Student: How does a small binder grip an exposed strand, where backbone groups need hydrogen-bond partners and nonpolar side chains alternate with charged ones? The site is on the archaeal hydrogenase maturation factor HypA.

The target sequence is: MHEYGVAMEVYKAVMDAASKNDAIRVISIYLELGELTHINSEQLSFCFEIIAKESLAEGADLNIMQIPPTIKCKCGYEGVLDSHNSSNCDDTKQYRALSDLALSIVCPECENSLPGLISGREINVRDIKIEVGENA

The starting minibinder is: PPPPFALEYDEETGMWYLIFRREDGSVDIVAATEGDGIIISVNLEFTPEQRRIARELIEEMRRRRNQ

Computed backbone of the complex, before any changes:
């Protein structure tokens, strides 16, 4: 995954929202990042910092919320994929290989091999905190 | 029908909130004051008229913060 390209997409979304709201500075950014994207949060933040230099978003805090994968099956099952087991073991390294994660996408109730994925691939700017001028 | 937009003040945080109540009863937080800044929700799907109303209410919210 190209963290730089993702950071550019984030930057464009932030700047569009900032301009629509007459921002003079972007203070904070709140990003939803799906776990299935396998994007390194620290690398993404570093790339964003470079991209945002000399813009309204320079120095803005990039707050990243990790979004776990969730599924919905035709059988009626709806739940988070594998995240319910994270409290009991350190098996998060099983998610480090995408092929291993793909093998775990099976409905636990009906053994449907391809339930509907409803979350886990997001790259969404949810909110920004901006400063607006008093001169309006 | 109930108005979709409302300005609400939370005394515990000292923050003003602009909320949007959808027909299914769910509530979106459109904007909020925080310190000298304004938190804005991105990618809310509004009609052009709703965006105009939201922008006017965000400006009103900013004025109330300064009082």
């Amino acid at each position: 995954m190209h963290e730089y390209g993702v950071a550019m997409e984030v930057y464009k979304a932030v700047m569009d929202a900032a301009s629509k709201n007459d921002a003079i500075r972007v203070i904070s950014i709140y990003l939803e990042l799906g776990e299935l994207t396998h994007i390194n949060s620290e690398q993404l933040s570093f790339c964003f910092e470079i991209i945002a230099k000399e813009s309204l978003a320079e120095g803005a805090d990039l707050n990243i919320m990790q979004i776990p994968p969730t599924i919905k099956c035709k059988c009626g099952y709806e739940g988070v994929l594998d995240s319910h087991n994270s409290s009991n073991c350190d098996d998060t390294k099983q998610y480090r290989a995408l092929s291993d994660l793909a093998l775990s996408i099976v409905c636990p109730e009906c053994e449907n091999s391809l339930p509907g994925l409803i979350s886990g691939r997001e790259i969404n700017v949810r909110d920004i905190k901006i400063e607006v001028g008093e001169n309006a | 029908p109930p108005p979709p937009f409302a300005l609400e003040y939370d005394e515990e945080t000292g923050m003003w909130y602009l909320i949007f109540r959808r027909e299914d009863g769910s509530v979106d937080i459109v904007a909020a004051t925080e310190g000298d800044g304004i938190i804005i929700s991105v990618n809310l799907e509004f009609t052009p008229e709703q965006r105009r109303i939201a922008r006017e209410l965000i400006e009103e919210m900013r004025r109330r913060r300064n009082q």

Tutor: The structures here are modelled, so every effect on binding is a prediction rather than a measurement. The binder lays its fourth strand alongside the target's, pairing the backbones of its I38, I40 and V42 with target I130, I128 and R126. Its helix reaches target D22 and V132.

Student: Take E34I+V42A. Binder E34, on the third strand, forms a salt bridge with target K129, while V42, in the loop after the fourth, nestles against target A17 and V125 through I128.

Tutor: It ranks far worse than the start, with no reliable docking. Removing a charge pair and shrinking a packed side chain could both contribute.

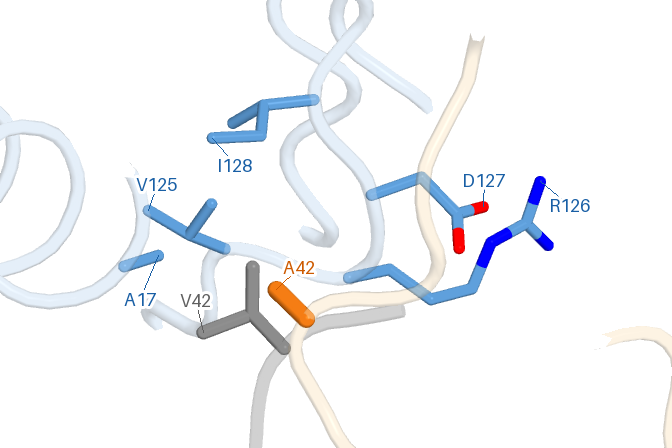
V42A beside target A17, V125 and I128, with the old side chain gray, the new one orange and target residues blue. In every panel, a dashed line is a polar contact in that particular model; the text counts only contacts that most of the models share.

Student: What about I40V+R62S? I40 lies against target N21 and I130; helix residue R62 touches target V132 and hydrogen-bonds to the G133 backbone.

Tutor: This ranks better and becomes the best design so far, so both replacements carry forward. V40 keeps its contacts and adds packing against target I128, while S62 only grazes V132. The smaller valine may let the strands settle together, but neither replacement is tested alone.

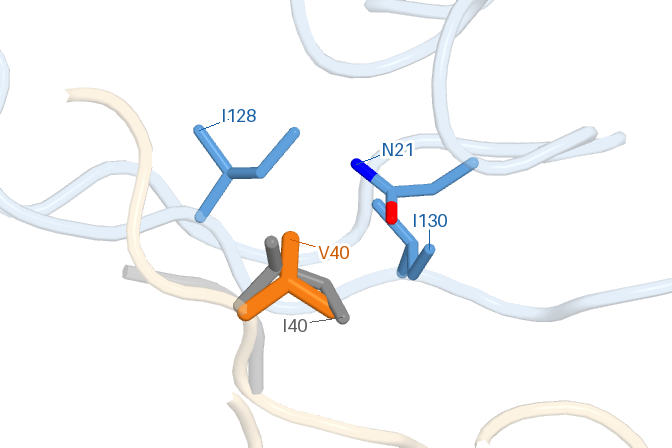
I40V among target N21, I128 and I130.

Student: And I38T+N66F? I38 pairs with the target I130 backbone, and helix residue N66 hardly reaches target E134.

Tutor: The variant ranks far worse and cannot be placed with confidence. Threonine can make the same backbone bond, so the contacts leave this unexplained.

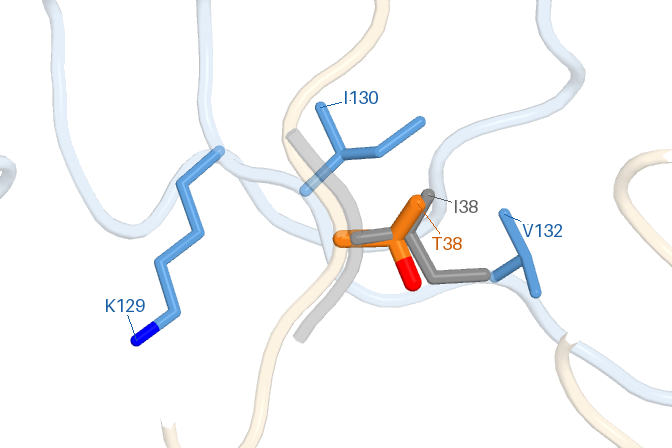
I38T near target K129, I130 and V132.

Student: Consider V40M+R55F. V40 sits against target N21, I128 and I130, and R55, on the helix, forms a salt bridge with target D22.

Tutor: It ranks far worse. M40 keeps the same neighbours, and F55 rests on target N21 and D22 without the salt bridge. Losing that charge pair probably hurts, and methionine may also fit less neatly.

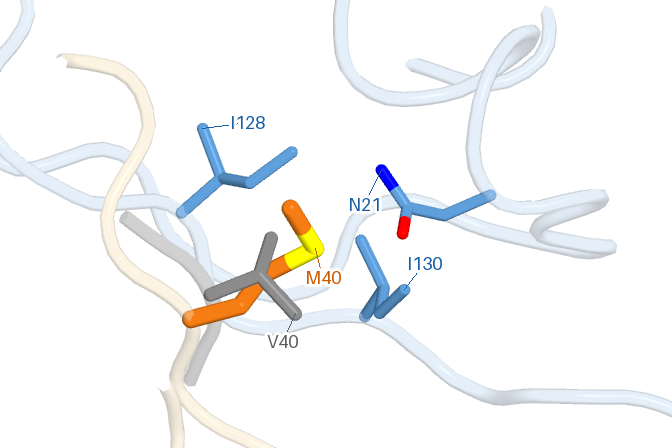
V40M with target N21, I128 and I130.

Student: How does E34R+R51Q fare? E34 pairs with target K129, while helix residue R51 lies against the similarly charged target K20.

Tutor: Against the best design so far, it ranks far worse. Neither new residue holds a steady contact, and the binder shifts, its I38 backbone pairing with target V132 instead of I130. A positive charge facing target K129 may help push the strand out of register.

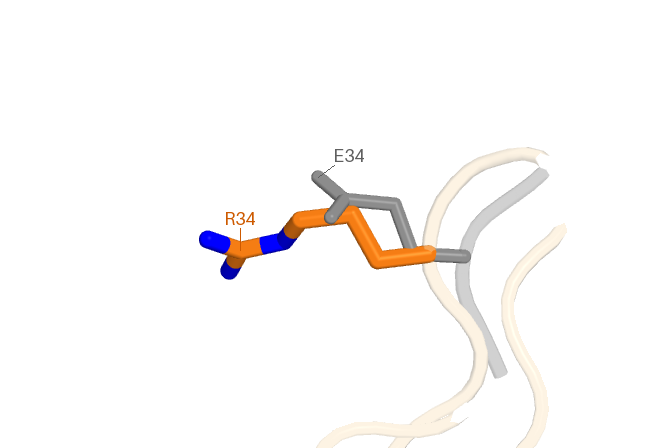
E34R, with no target residue near enough to be drawn.

Student: What of I38H+E59R? I38 makes its backbone bond to target I130, and E59, on the helix, sits near another acid, target D22.

Tutor: This pair ranks far worse, and no dependable complex emerges. Arginine ought to suit a nearby acid, so suspicion falls on histidine, which favors strands less than isoleucine does.

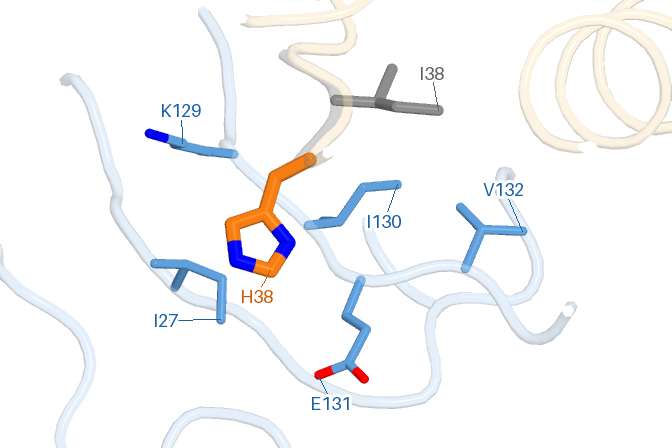
I38H near target I27, I130 and V132.

Student: Then E34D+V42L? E34 has both a salt bridge and a backbone hydrogen bond with target K129; V42 occupies the patch around target A17 and V125.

Tutor: It ranks far worse. D34 keeps only the salt bridge. L42 retains its contacts, but binder N43 loses hydrogen bonds to target N124 and V125, and V40 comes away from target I130. The shorter acid may unsettle the pairing, though leucine's part cannot be separated out.

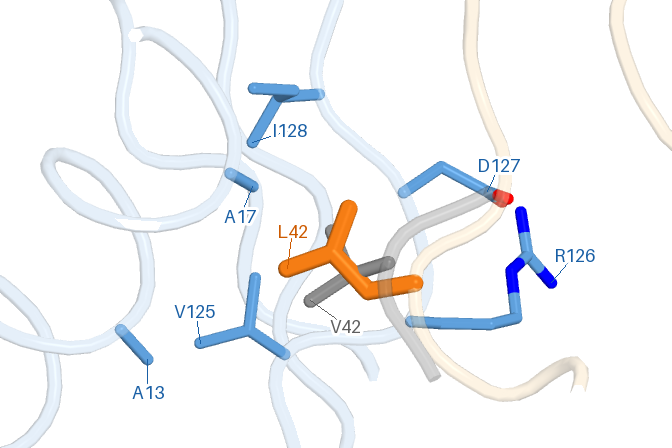
V42L beside target A13, A17, V125 and I128.

Student: G37Q+S41N changes two fourth-strand residues. G37 only brushes target I27, K129 and I130, as S41 does target R126 and D127.

Tutor: Together they rank far worse. Q37 now packs against target I27 and K129, and N41 adds little. However, binder E34 loses its backbone hydrogen bond, and V40 and V42 each lose some packing, suggesting that a side chain at 37 wedges the partners apart.

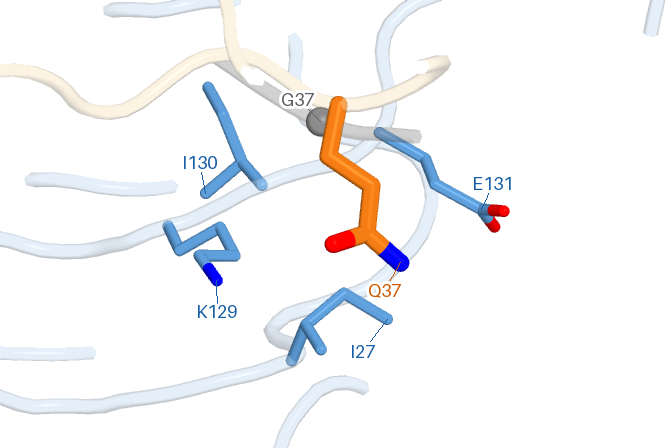
G37Q with target I27, K129, I130 and E131.

Student: What happens with E34L+I58L? E34 holds target K129, and helix residue I58 lightly touches target N21 and V132.

Tutor: The result ranks far worse, with no trustworthy placement. Leucine cannot pair with lysine's charge, a likely cost, though I58L might also disturb the helix's packing.

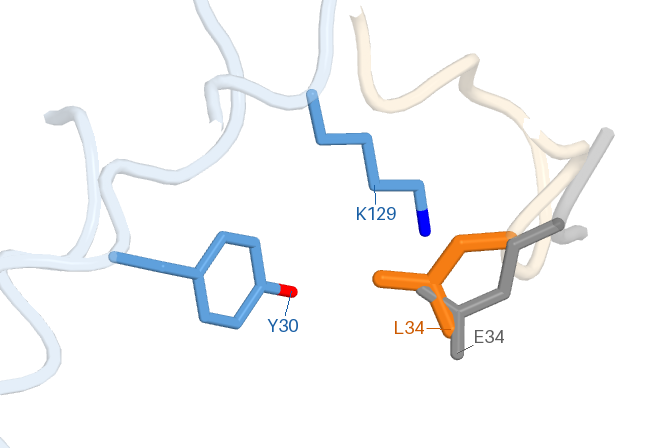
E34L near target Y30 and K129.

Student: And I38Q+S62I? I38 is backbone-paired with target I130, while S62 skims target V132.

Tutor: That ranks far worse, leaving the docking uncertain. As with threonine and histidine, a polar residue at 38 may support the strand poorly, although each comes with a second replacement.

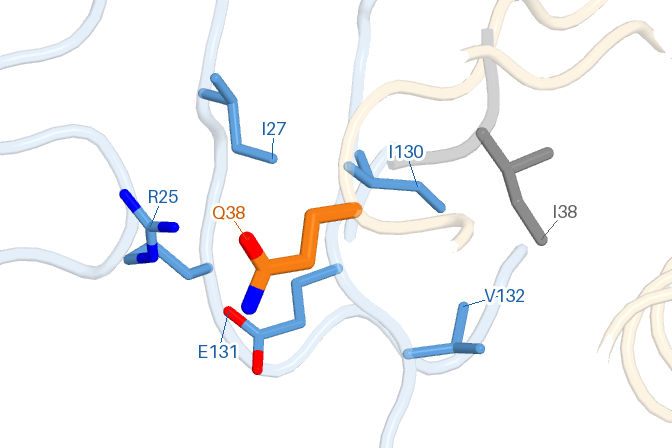
I38Q near target I27, I130 and V132.

Student: How about D36Y+V40F? Loop residue D36 also forms a salt bridge with target K129, and V40 tucks against target I128 and I130.

Tutor: It ranks far worse, and no convincing arrangement appears. A charge pair is removed, and the phenylalanine ring may overfill the space that valine occupies.

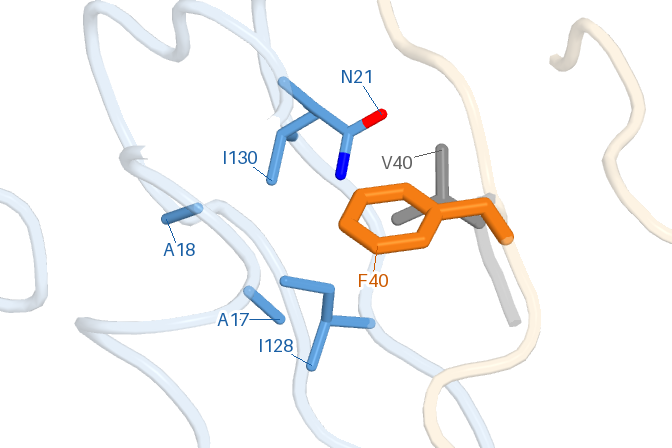
V40F among target A17, N21, I128 and I130.

Student: Take I38V+R55W, where I38 bonds to the target I130 backbone and R55 pairs with target D22.

Tutor: This one ranks worse. V38 preserves the backbone bond, W55 leans on target N21 and D22, and binder S62 gains contact with target V132. That packing apparently fails to make up for the lost salt bridge.

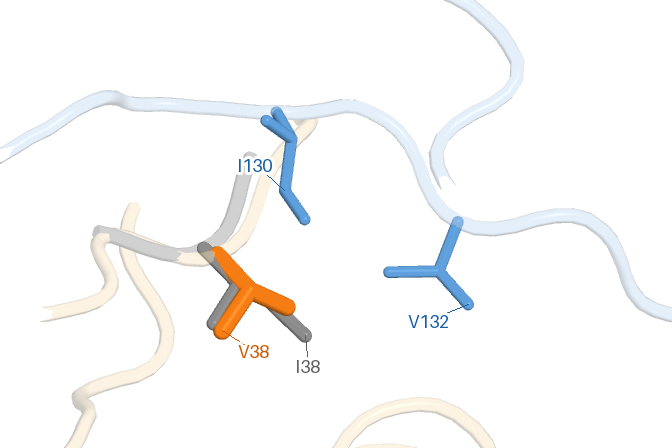
I38V beside target I130 and V132.

Student: What about V42L+R55M? V42 covers target A17 and V125 through I128, and R55 supplies the charge opposite target D22.

Tutor: It ranks worse. L42 keeps the same partners, but M55 merely grazes target K20 and N21, and binder V40 loses packing on target N21 and I128. Leaving target D22 without its partner is again a plausible cause.

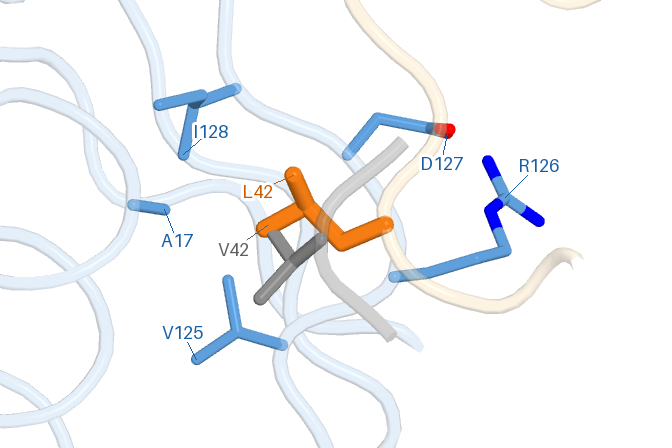
V42L with target A17 and V125 through I128.

Student: And S41R+E59R? S41 scarcely meets target R126 and D127, and E59 faces the like charge of target D22.

Tutor: The variant ranks better, and both replacements carry forward in the new best design so far. R41 lies along target R126 and D127, forming a salt bridge with the latter, and R59 forms one with target D22. These pairs seem to outweigh R41's closeness to positive R126 and the loss of binder N43's hydrogen bonds, though their shares cannot be separated.

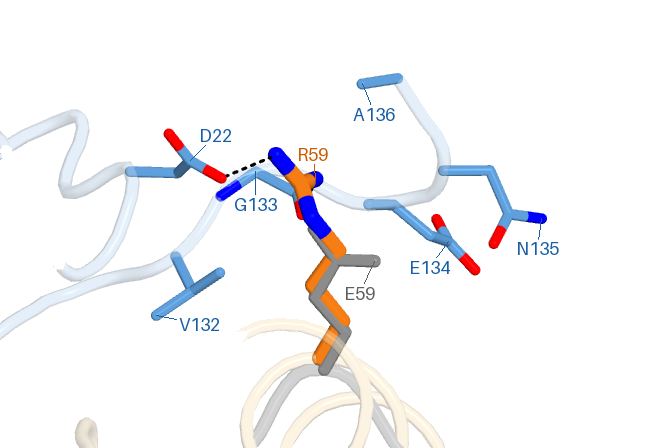
E59R with target D22 and V132 through A136.

Student: From there, how does E34K+I38L do? E34 engages target K129, and I38 the target I130 backbone.

Tutor: It ranks worse. Both backbone hydrogen bonds survive, but the salt bridge from 34 disappears, and binder R55 loses contact with target N21. Setting lysine against lysine is the likelier problem.

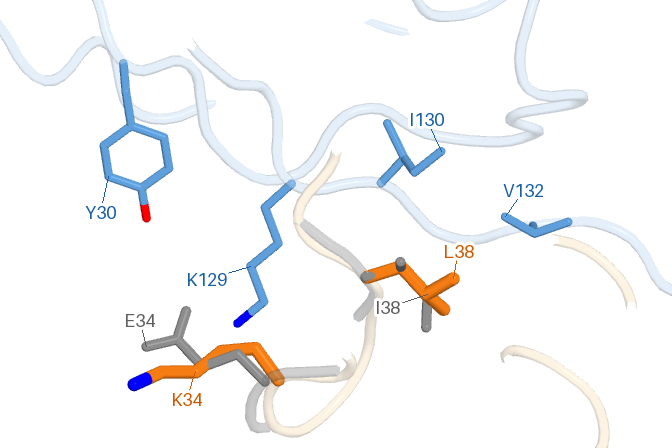
E34K+I38L near target Y30, K129, I130 and V132.

Student: What about I39P+R55L? I39, in the fourth strand, lies against target D127 and K129, while R55 touches target K20 and N21 and pairs with D22.

Tutor: This combination ranks far worse, and its position on the target is unreliable. Proline fits poorly within a strand and may disrupt the pairing, while leucine offers no charge to target D22.

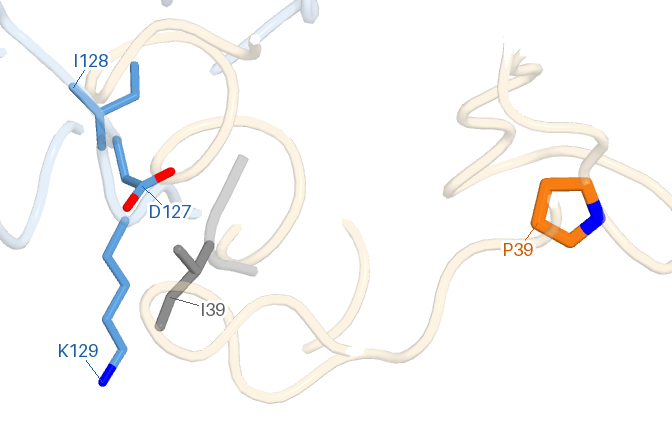
I39P near target D127, I128 and K129.

Student: D36E+R51K keeps both charges. D36 pairs with target K129, and R51 rests on target K20.

Tutor: The pair ranks worse. E36 gives up the salt bridge and just brushes target E131, K51 has no stable contact, and binder R55 loses its bridge to target D22. Side-chain reach and shape appear to matter alongside charge.

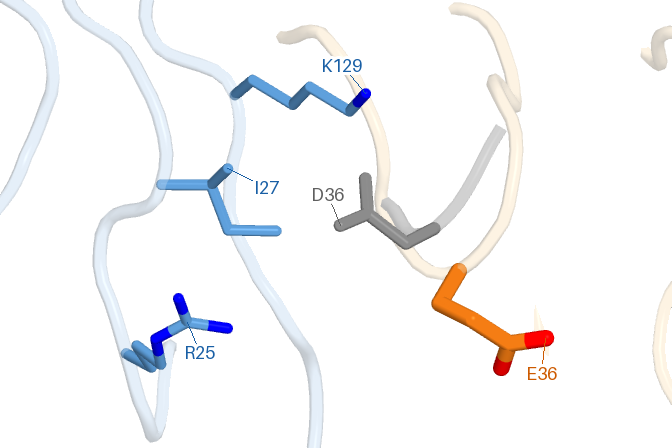
D36E near target R25, I27 and K129.

Student: What of G37P+R51K? G37 sits lightly by target I27, K129 and I130, with R51 against target K20.

Tutor: That ranks far worse, without a credible docked structure. Proline restricts the backbone and lacks an amide hydrogen, so it may distort the start of the pairing strand.

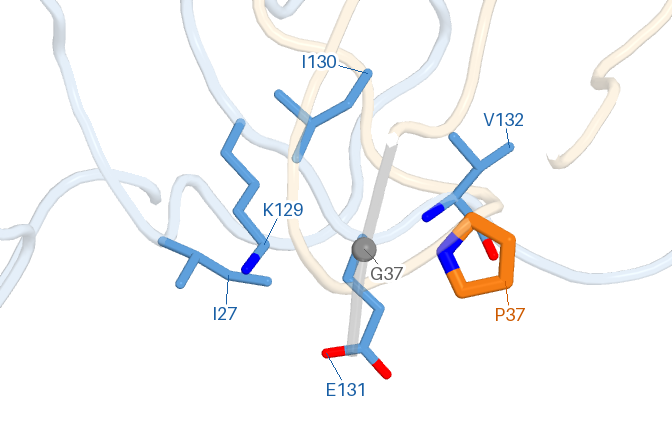
G37P near target I27, K129 and I130.

Student: And V42L+R51Q? V42 fills the patch by target A17 and V125 through I128, and R51 sits beside the positive charge of target K20.

Tutor: It ranks about the same, so neither replacement carries forward. L42 keeps its backbone bond to target R126 but no longer packs against it, and Q51 only skims target K20 and N21. Binder D36 gains a salt bridge with target R25, and N43 a hydrogen bond to target V125, while V40 loses packing on target I128. These gains and losses may cancel.

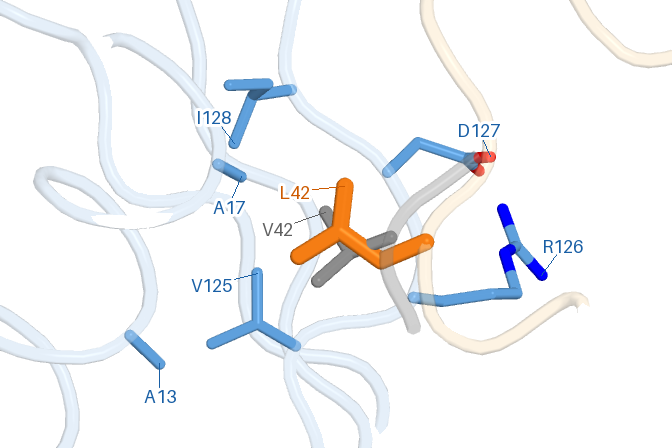
V42L beside target A13, A17 and V125 through I128.

Student: Which design is the best overall?

Tutor: The one carrying I40V+S41R+E59R+R62S. It ranks far better than the start, and its interface is predicted with confidence.

Its sequence is: PPPPFALEYDEETGMWYLIFRREDGSVDIVAATEGDGIIVRVNLEFTPEQRRIARELIREMSRRRNQ

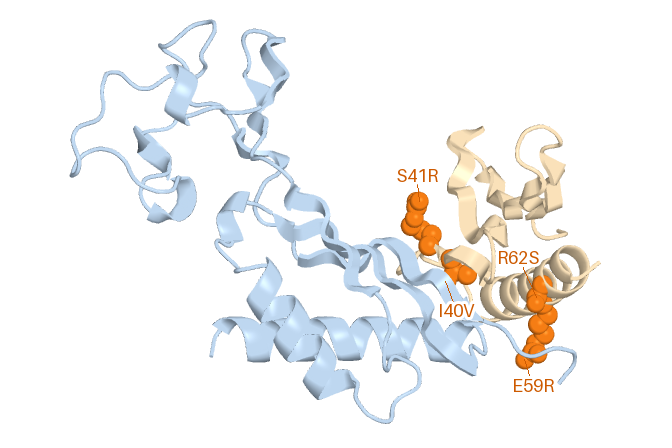
The whole final complex, with the target pale blue, the binder pale orange and the side chains that differ from the start as orange spheres.

Student: So what does this target want from a binder?

Tutor: Every variant changes two residues, so each position's role is an inference. The predictions favor an undistorted strand, with the backbone at binder positions 38, 40 and 42 paired to target I130, I128 and R126. Along it they favor glycine at 37, nonpolar isoleucine at 38 and 39, and compact valine at 40 and 42, though leucine at 42 is tolerated in one combination.

Around that strand, they favor matched charges: glutamate at 34 and aspartate at 36 for target K129, arginine at 41 for target D127, and arginines at 55 and 59 for target D22. A small serine suffices at 62. They disfavor proline in the pairing strand, polar residues at 38, bulky ones at 40, positive or nonpolar side chains at 34, and trading the salt bridge at 55 for nonpolar contact.